# Side-chain replacements in a minibinder against a DinB-like protein

The site on this DinB-like domain-containing protein from Bacillaceae poses a problem of mixed chemistry. Aliphatic, aromatic and proline side chains lie alongside lysines, histidines and an aspartate, spread across helices, short strands and loops. A binder, here an 82-residue miniprotein, has to cover this surface while compensating any polar groups that it shields from water. All structures and outcomes described here come from computation, and none from measurement.

Target sequence: MQENEKIRAELLQLVEDLSDDELNERVEENSWTIMQVLQHLHLLEKVVAKSISKSLLTDHVNPTSEKPIHLTTDRRKKIDAPPFVSPTEEYITLAEMKIMLEESRSQFIHALSGIPEELLENKSFPHPVFNDLSIKQWIPFIGLHEKRHMKQIEELKGKLSKV

Starting binder sequence: MELSREQLKKLLKRMGEAAKEYGGDFYEEFKKYVESKPTEYNYSIIQNFVRDRDIDVKKISEDELANALAFLFIMAGIFEGQ

Predicted structure:
């Protein structure tokens, strides 16, 4: 979690100098705004936290091998999957998004609280690219996924219409 | 091992129930995804999941399988084009 907190601080620093209008500006047709990228990070963390909590309700274990999750930061590869959910088109302020990100982070930390090391290693659930990841691997995956999208935010910042 | 059509139909319904436990926003998006695809497409994803993991459906509960598949469908939508 220490590395994930450092990455989150870098993420927030990356967007702190942007106005709410810039964060919600669509700079390219058929691409996300910076705010929609942030919403995507929030949604992923939230669903992973809920999956961890649900997995603890059963005795089922599914040991899995270590996966090369460091590849998550490589934006040259994208998941080709059928469309499912886009972030909303709703205008969201940075103040509101910071609250949402704190809420999903708090949910994630709470879901991990008190889990024995054995269960961190032996409970797993599916990732669409890596197949099964253990809870122990999902933890750094959250930070790596944020790093991946910080690169996307940097690209979008360069395209803002800014006056 | 392959699942029968009746097993697939039952499992898809149980996946919907599992998706509700993730929250209303995730359930609605799961439902939209499933409804946007032909039934045979959704069944093929379930069959491949079971086959690729060599899952013995006699040894795993239907609820555990449905929960894993519901999460996978939700994650696939979240990662789309990303």
């Amino acid at each position: 979690m220490q590395e994930n907190e450092k990455i989150r601080a870098e993420l927030l620093q990356l967007v702190e100098d942007l106005s709410d209008d810039e964060l919600n500006e669509r700079v390219e047709e058929n691409s996300w705004t910076i705010m929609q990228v942030l919403q995507h990070l929030h949604l992923l963390e939230k669903v992973v936290a809920k999956s961890i909590s649900k997995s603890l309700l059963t005795d089922h274990v599914n040991p899995t091998s270590e996966k090369p999750i460091h590849l998550t930061t490589d934006r040259r590869k994208k998941i080709d999957a059928p469309p499912f959910v886009s972030p909303t088109e709703e205008y969201i302020t940075l103040a509101e998004m910071k609250i949402m990100l704190e809420e999903s982070r708090s949910q994630f930390i709470h879901a991990l609280s008190g889990i024995p090391e054995e269960l961190l290693e032996n409970k797993s659930f599916p990732h669409p690219v890596f197949n099964d990841l253990s809870i122990k691997q999902w933890i750094p995956f959250i930070g790596l996924h944020e790093k991946r999208h910080m690169k996307q935010i940097e690209e979008l910042k360069g395209k803002l219409s800014k006056v | 091992m392959e699942l029968s059509r009746e097993q697939l139909k039952k499992l898809l319904k149980r996946m919907g129930e599992a998706a509700k436990e993730y929250g209303g926003d995730f359930y609605e998006e799961f439902k939209k995804y499933v409804e946007s695809k032909p039934t045979e497409y959704n069944y093929s994803i379930i069959q491949n999941f079971v086959r690729d993991r060599d899952i013995d459906v006699k040894k795993i509960s239907e609820d555990e399988l449905a929960n894993a598949l519901a999460f996978l469908f939700i994650m696939a939508g979240i990662f789309e084009g990303q």

Each step modifies the working design, meaning the best variant up to that point, and is compared with it.

## Step 1: M75K

The M75K variant of the binder is predicted to lose affinity. In binder helix 4, M75 rests against target L44, P128 and W138, whereas the lysine cannot be placed with confidence. The two side chains are similar in length, so the likely difficulty is the charge, which these largely nonpolar neighbors are poorly equipped to stabilize. The starting sequence remains the working design.

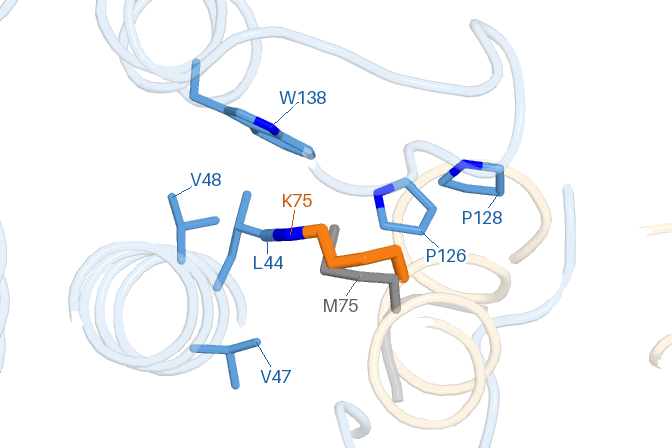
Binder M75K near target L44, P128 and W138, with the old side chain in gray, the new one in orange and target residues in blue. Only one of the repeated predictions is pictured each time, with dashes for its possible hydrogen bonds; some don't hold up in repeat predictions, and the text doesn't count them.

## Step 2: A76M

Compared with the working design, A76M produces much tighter predicted binding. Binder A76, also in helix 4, only grazes target P128, while methionine packs against the proline ring. The longer side chain probably fills space that a methyl group leaves open, outweighing a lost contact between binder E80 and target P83. A76M is carried forward.

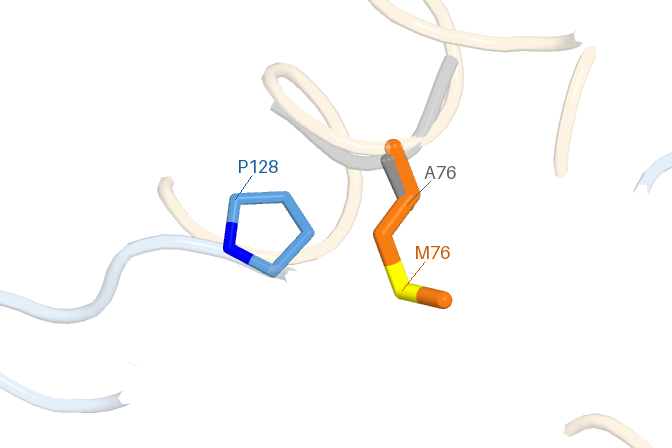
Binder A76M beside target P128.

## Step 3: E64S

The E64S variant is expected to be less able to bind the target. E64 in binder helix 4 lies against target H60, and serine makes no consistent contact in its place. Serine may be too short to reach the histidine, and its lower helix propensity could also contribute. The working design retains E64.

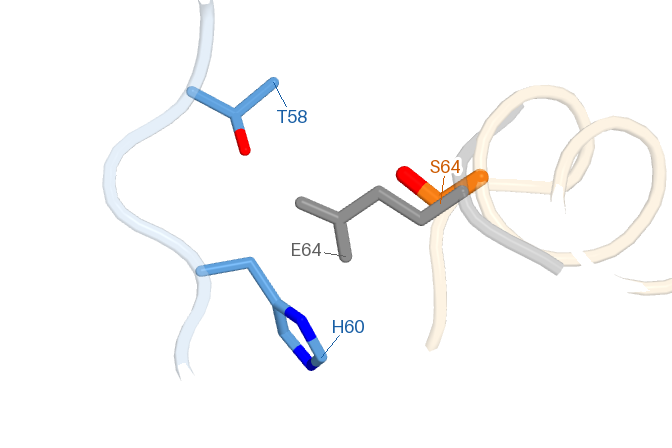
Binder E64S with target T58 and H60.

## Step 4: I78L

With I78L, predicted binding moves upward. At this position in binder helix 4, either residue touches target L43 and forms a backbone hydrogen bond to target H40, but leucine also reaches target L44. Moving the branch point one carbon outward may improve the fit against the target helix, and leucine is generally more comfortable in a helix than isoleucine. I78L joins A76M in the working design.

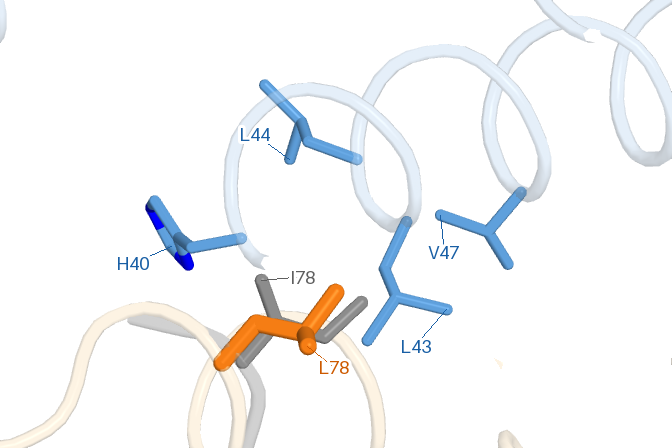
Binder I78L with target H40, L43, L44 and V47.

## Step 5: R53H

Taken on its own, R53H appears to disfavor binding in the model. R53 in binder helix 3 forms a salt bridge with target D132. Histidine still touches that aspartate and hydrogen-bonds to it, but being shorter and mostly uncharged, it is probably a weaker partner for a carboxylate. The hydrogen bond from binder N67 to target K54 also disappears. R53 is kept.

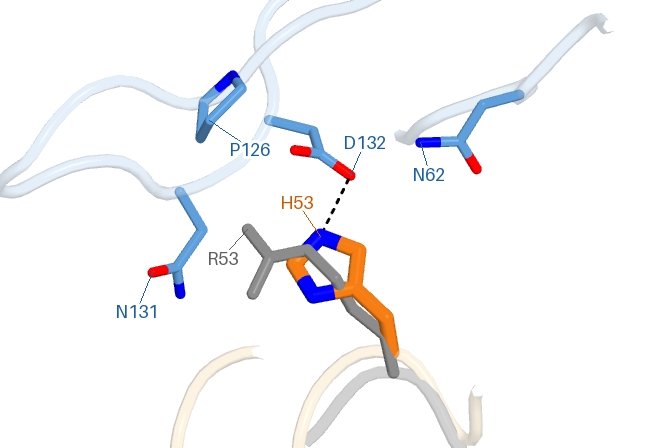
Binder R53H with target N62, P126, N131 and D132.

## Step 6: F79D

Should the binder carry F79D, its affinity is predicted to hold roughly steady. F79, at the end of binder helix 4, sits among target H40, L44, I79, H127, P128, F141 and H145. Aspartate gives up that packing and hydrogen-bonds to target H40 and H145, while binder Q82 gains a backbone hydrogen bond to target R75. The histidines make this pocket partly polar, so the new bonds plausibly offset the missing ring. The replacement is not adopted.

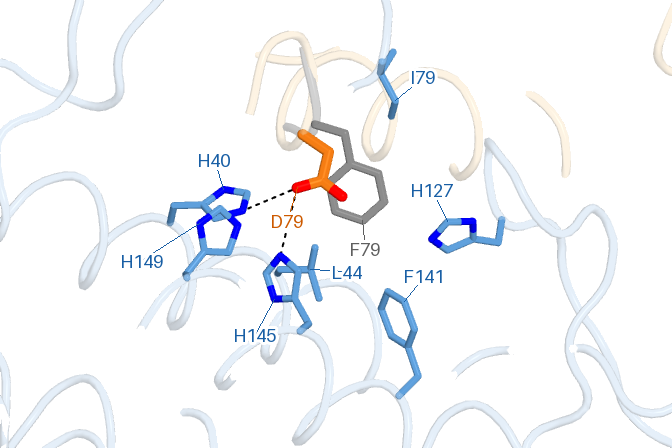
Binder F79D among target H40, L44, H127, F141 and H145.

## Step 7: R53L and F79W

The variant with R53L and F79W suffers a large loss of predicted affinity. Binder L53 touches target N131 and D132 but cannot form the salt bridge. Binder W79 makes no lasting contact with the target, which suggests that the indole is too large for the pocket that phenylalanine occupies. Hydrogen bonding is also lost between binder N67 and target K54, and between the backbones of binder G81 and target I79. The penalty cannot be divided between the replacements, and neither is kept.

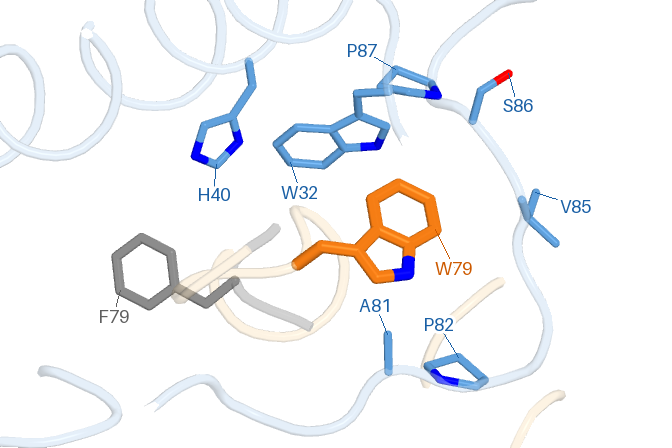
Binder F79W with target W32, H40, A81, P82 and V85.

## Step 8: F71N

Relative to the working design, F71N produces far looser computed binding. From binder helix 4, F71 spans target V47, V48, S51, F125, P126 and W138. Asparagine hydrogen-bonds to target S51 and stays against F125 and P126, but no longer reaches the valines or the tryptophan.

The effects spread: binder Y22 loses contacts with target K50 and S51, and binder F26 exchanges target L43 for V85 as binder F30 and Y33 meet target F84. The phenyl ring thus seems both to fill a hydrophobic hollow and to help position the binder. F71 stays.

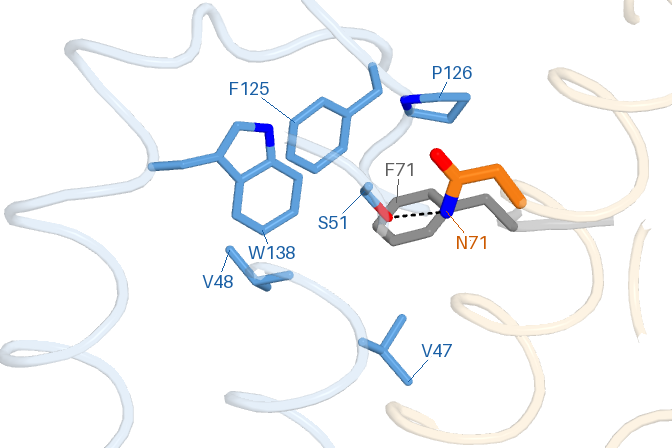
Binder F71N among target V47, V48, S51, F125, P126 and W138.

## Step 9: F26Y

F26Y is predicted to leave the binder less able to engage the target. F26 in binder helix 2 lies along target L43, K46, V47 and K50. Tyrosine preserves this packing and adds hydrogen bonding to the target backbone at L43 and V47, so the contacts do not explain the decline. One possibility is that removing water from the hydroxyl costs more than it recovers from an already hydrogen-bonded helix. F26 is retained.

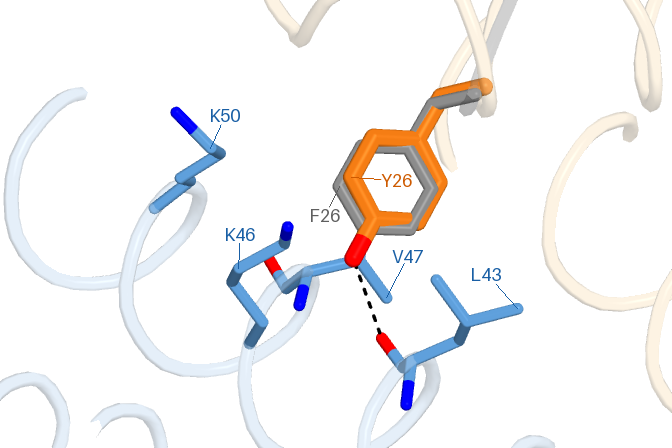
Binder F26Y with target L43, K46, V47 and K50.

## Step 10: F79L

For F79L, predicted binding shows no clear movement. Leucine maintains contact with target L44, I79 and P128 but gives up target H40, H127, F141 and H145. Covering the aliphatic part of the pocket appears sufficient, and the wider reach of the aromatic ring may bring little net benefit. The working design is unchanged.

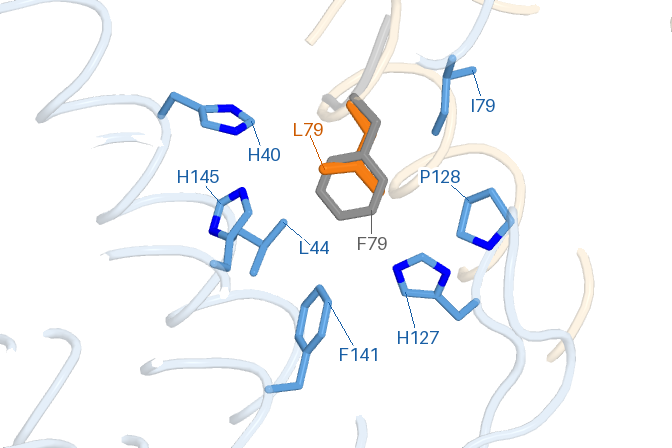
Binder F79L with target H40, L44, I79, P128 and F141.

## Step 11: D25E and F79M

Taken together, D25E and F79M appear to favor binding in the prediction. In binder helix 2, D25 scarcely reaches target L43, whereas the longer glutamate forms a salt bridge with target K46. Binder M79 settles against target L44, I79 and P128, as leucine does. Elsewhere, binder E64 leaves target H60, and binder N67 loses its hydrogen bond to target K54.

The new charge pair and the flexibility of methionine are both plausible contributors, but neither replacement is tested alone. Both enter the working design, alongside A76M and I78L.

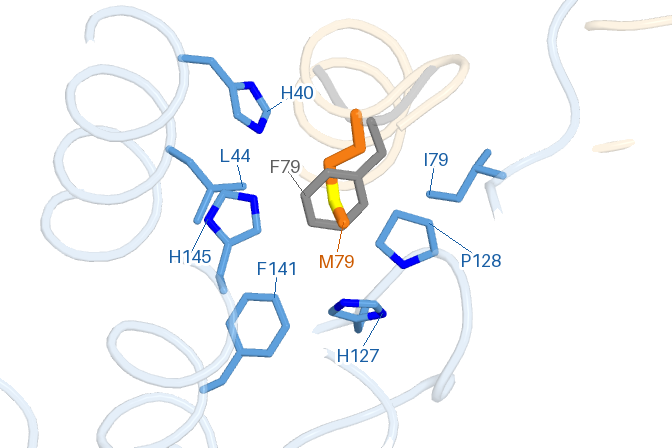
Binder F79M with target H40, L44, I79, P128 and H145.

## Step 12: Y22W

If the binder carries Y22W, its affinity is expected to fall. Y22 in binder helix 1 covers target V47, K50, S51 and K54 and makes a backbone hydrogen bond to K50. Tryptophan touches the same residues but lacks that bond, perhaps because its larger ring shifts the local geometry. Added packing of binder I74 on target V47 and binder L78 on target L44 apparently does not compensate. Y22 is kept.

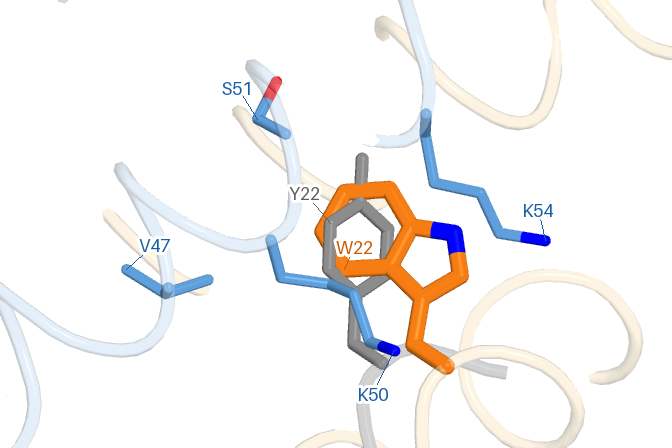
Binder Y22W with target V47, K50, S51 and K54.

## Step 13: F49W

The F49W variant keeps about the same predicted affinity. Either aromatic residue at this position in binder helix 3 rests on target P126, and the larger ring finds no additional partner. Binder F71 loses its own contact with that proline while binder I74 gains one with target V47, suggesting that packing is merely redistributed. The replacement is not carried forward.

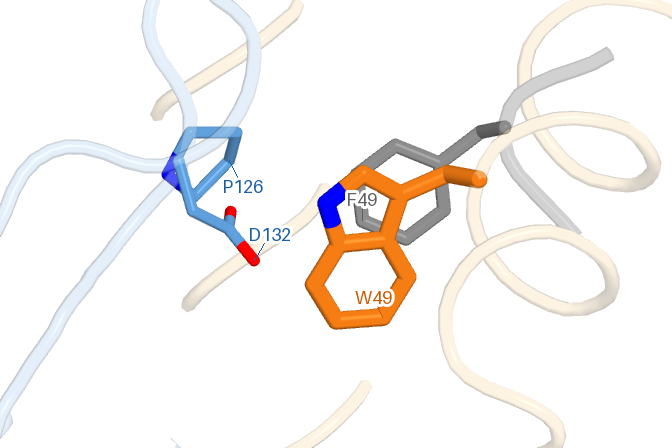
Binder F49W near target P126 and D132.

## Step 14: K32N

Set against the working design, K32N gives essentially equivalent modelled binding. K32 in binder helix 2 touches target V85, and asparagine has no stable target partner. Meanwhile, binder E64 returns to target H60 and binder N67 regains its hydrogen bond to target K54. The lysine contact may be worth little, or these changes may balance its loss. K32 remains.

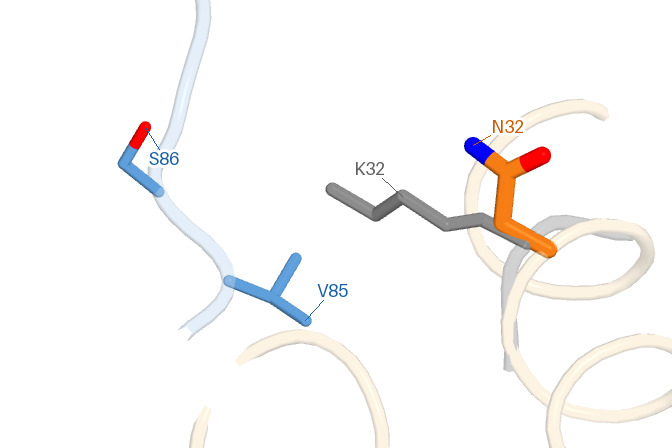
Binder K32N near target V85 and S86.

## Step 15: A68R

The A68R variant is expected to be about as able to bind as the working design. A68 in binder helix 4 contacts target P126. Arginine instead hydrogen-bonds to the backbone of target S124 and forms a salt bridge with target D132, and binder E64 again meets target H60. The cost of ordering and desolvating a long charged side chain may cancel these gains, especially as binder R53 already pairs with the same aspartate. A68 is retained.

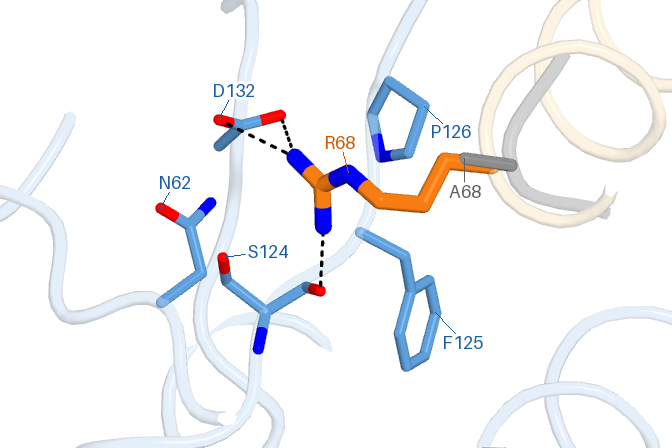
Binder A68R with target S124, F125, P126 and D132.

## Step 16: Y22E

With Y22E, predicted binding moves steeply downward. Glutamate forms salt bridges with target K50 and K54, but it gives up packing on target V47, K50 and S51, along with the backbone hydrogen bond. Binder E21 loses its own salt bridge to target K54, so part of the electrostatic gain is only an exchange of partners.

Nearby packing also rearranges, with binder F26 leaving target L43 and binder F71 trading target V48 for K50. Charge pairs are probably a poor substitute for a ring that covers both the valine and the hydrocarbon stems of the lysines. The working design keeps Y22.

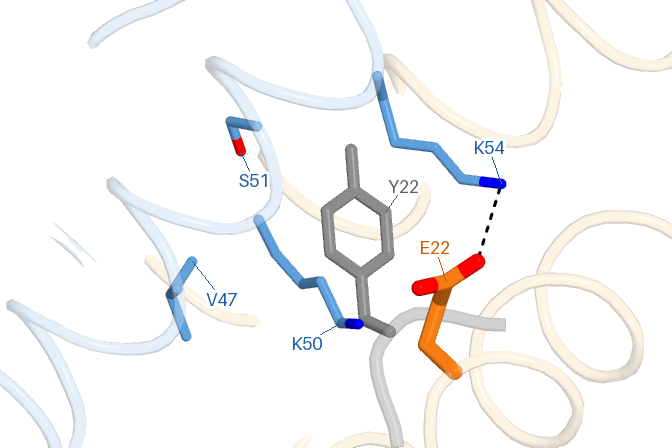
Binder Y22E with target V47, K50, S51 and K54.

## Step 17: Y22D and G81F

As a pair, Y22D and G81F are computed to disfavor binding strongly. Binder D22 touches target K50 and forms a salt bridge with target K54, but loses target V47 and S51 and the backbone hydrogen bond. In the binder's terminal loop, F81 packs against target W32, P83 and V85 in place of glycine's backbone pairing with target I79.

Despite some new contacts elsewhere, binder E21, F26 and M79 disengage from target K54, L43 and I79, respectively. The resemblance to Y22E suggests that removing the tyrosine matters, although the separate effect of G81F is unknown. Neither replacement is kept.

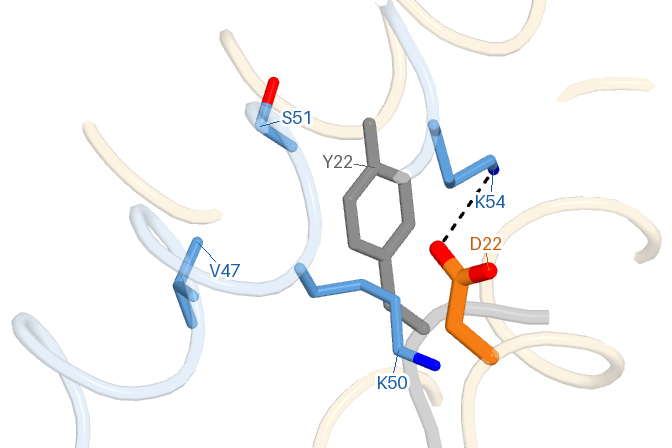
Binder Y22D with target V47, K50, S51 and K54.

## Step 18: A68I

Should the binder carry A68I, its predicted affinity stays about level. Isoleucine rests on target P126, as alanine does. Binder E25, E64 and I74 gain contacts with target L43, H60 and V47, respectively, while binder F71 leaves target P126 and binder Q82 loses its hydrogen bond to target Q152. Together with A68R, this suggests a position that accepts bulk without rewarding it. A68I is not adopted.

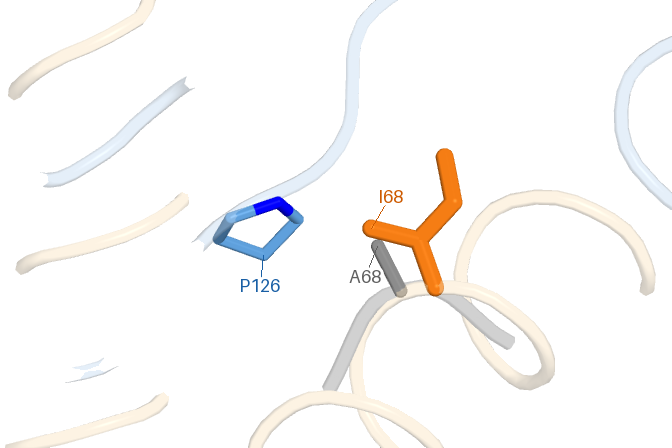
Binder A68I beside target P126.

## The design with D25E, A76M, I78L and F79M

The best design overall is the one formed in step 11. It is predicted to bind far better than the starting sequence, and its interface is modelled with confidence.

Final binder sequence: MELSREQLKKLLKRMGEAAKEYGGEFYEEFKKYVESKPTEYNYSIIQNFVRDRDIDVKKISEDELANALAFLFIMMGLMEGQ

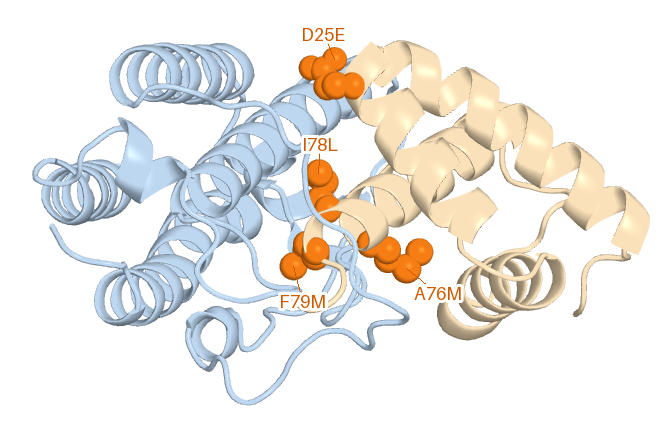
The whole final complex, with the target in pale blue, the binder in pale orange and side chains that differ from the start as orange spheres.

## What this target wants from a binder

The predictions favor a nonpolar face on binder helix 4. Phenylalanine at 71 and methionine at 75 cover the patch around target W138, methionine at 76 reaches target P128, and leucine at 78 lies against target L43. Binder position 79 is more permissive: phenylalanine, leucine and aspartate fare alike, and methionine is favored in combination with D25E. Beside this face, tyrosine at binder position 22 and phenylalanine at 26 are the preferred rings for the target helix bearing V47 and K50.

Around this core, the favored design places long charged side chains opposite complementary charges, pairing binder R53 with target D132, E25 with target K46 and E21 with target K54. Glutamate is also preferred to serine at binder position 64, although its contact with target H60 is absent from the final model. The replacements tried at binder positions 32, 49 and 68 make little difference.

The predictions argue most strongly against exchanging the rings at binder positions 22 and 71 for smaller acidic or polar groups, even when new salt bridges or hydrogen bonds result, and against combining R53L with F79W. They also disfavor lysine at binder position 75, histidine at 53, tryptophan at 22 and tyrosine at 26. Overall, they favor well-fitted nonpolar packing at the center, with charge pairs placed where they do not displace it.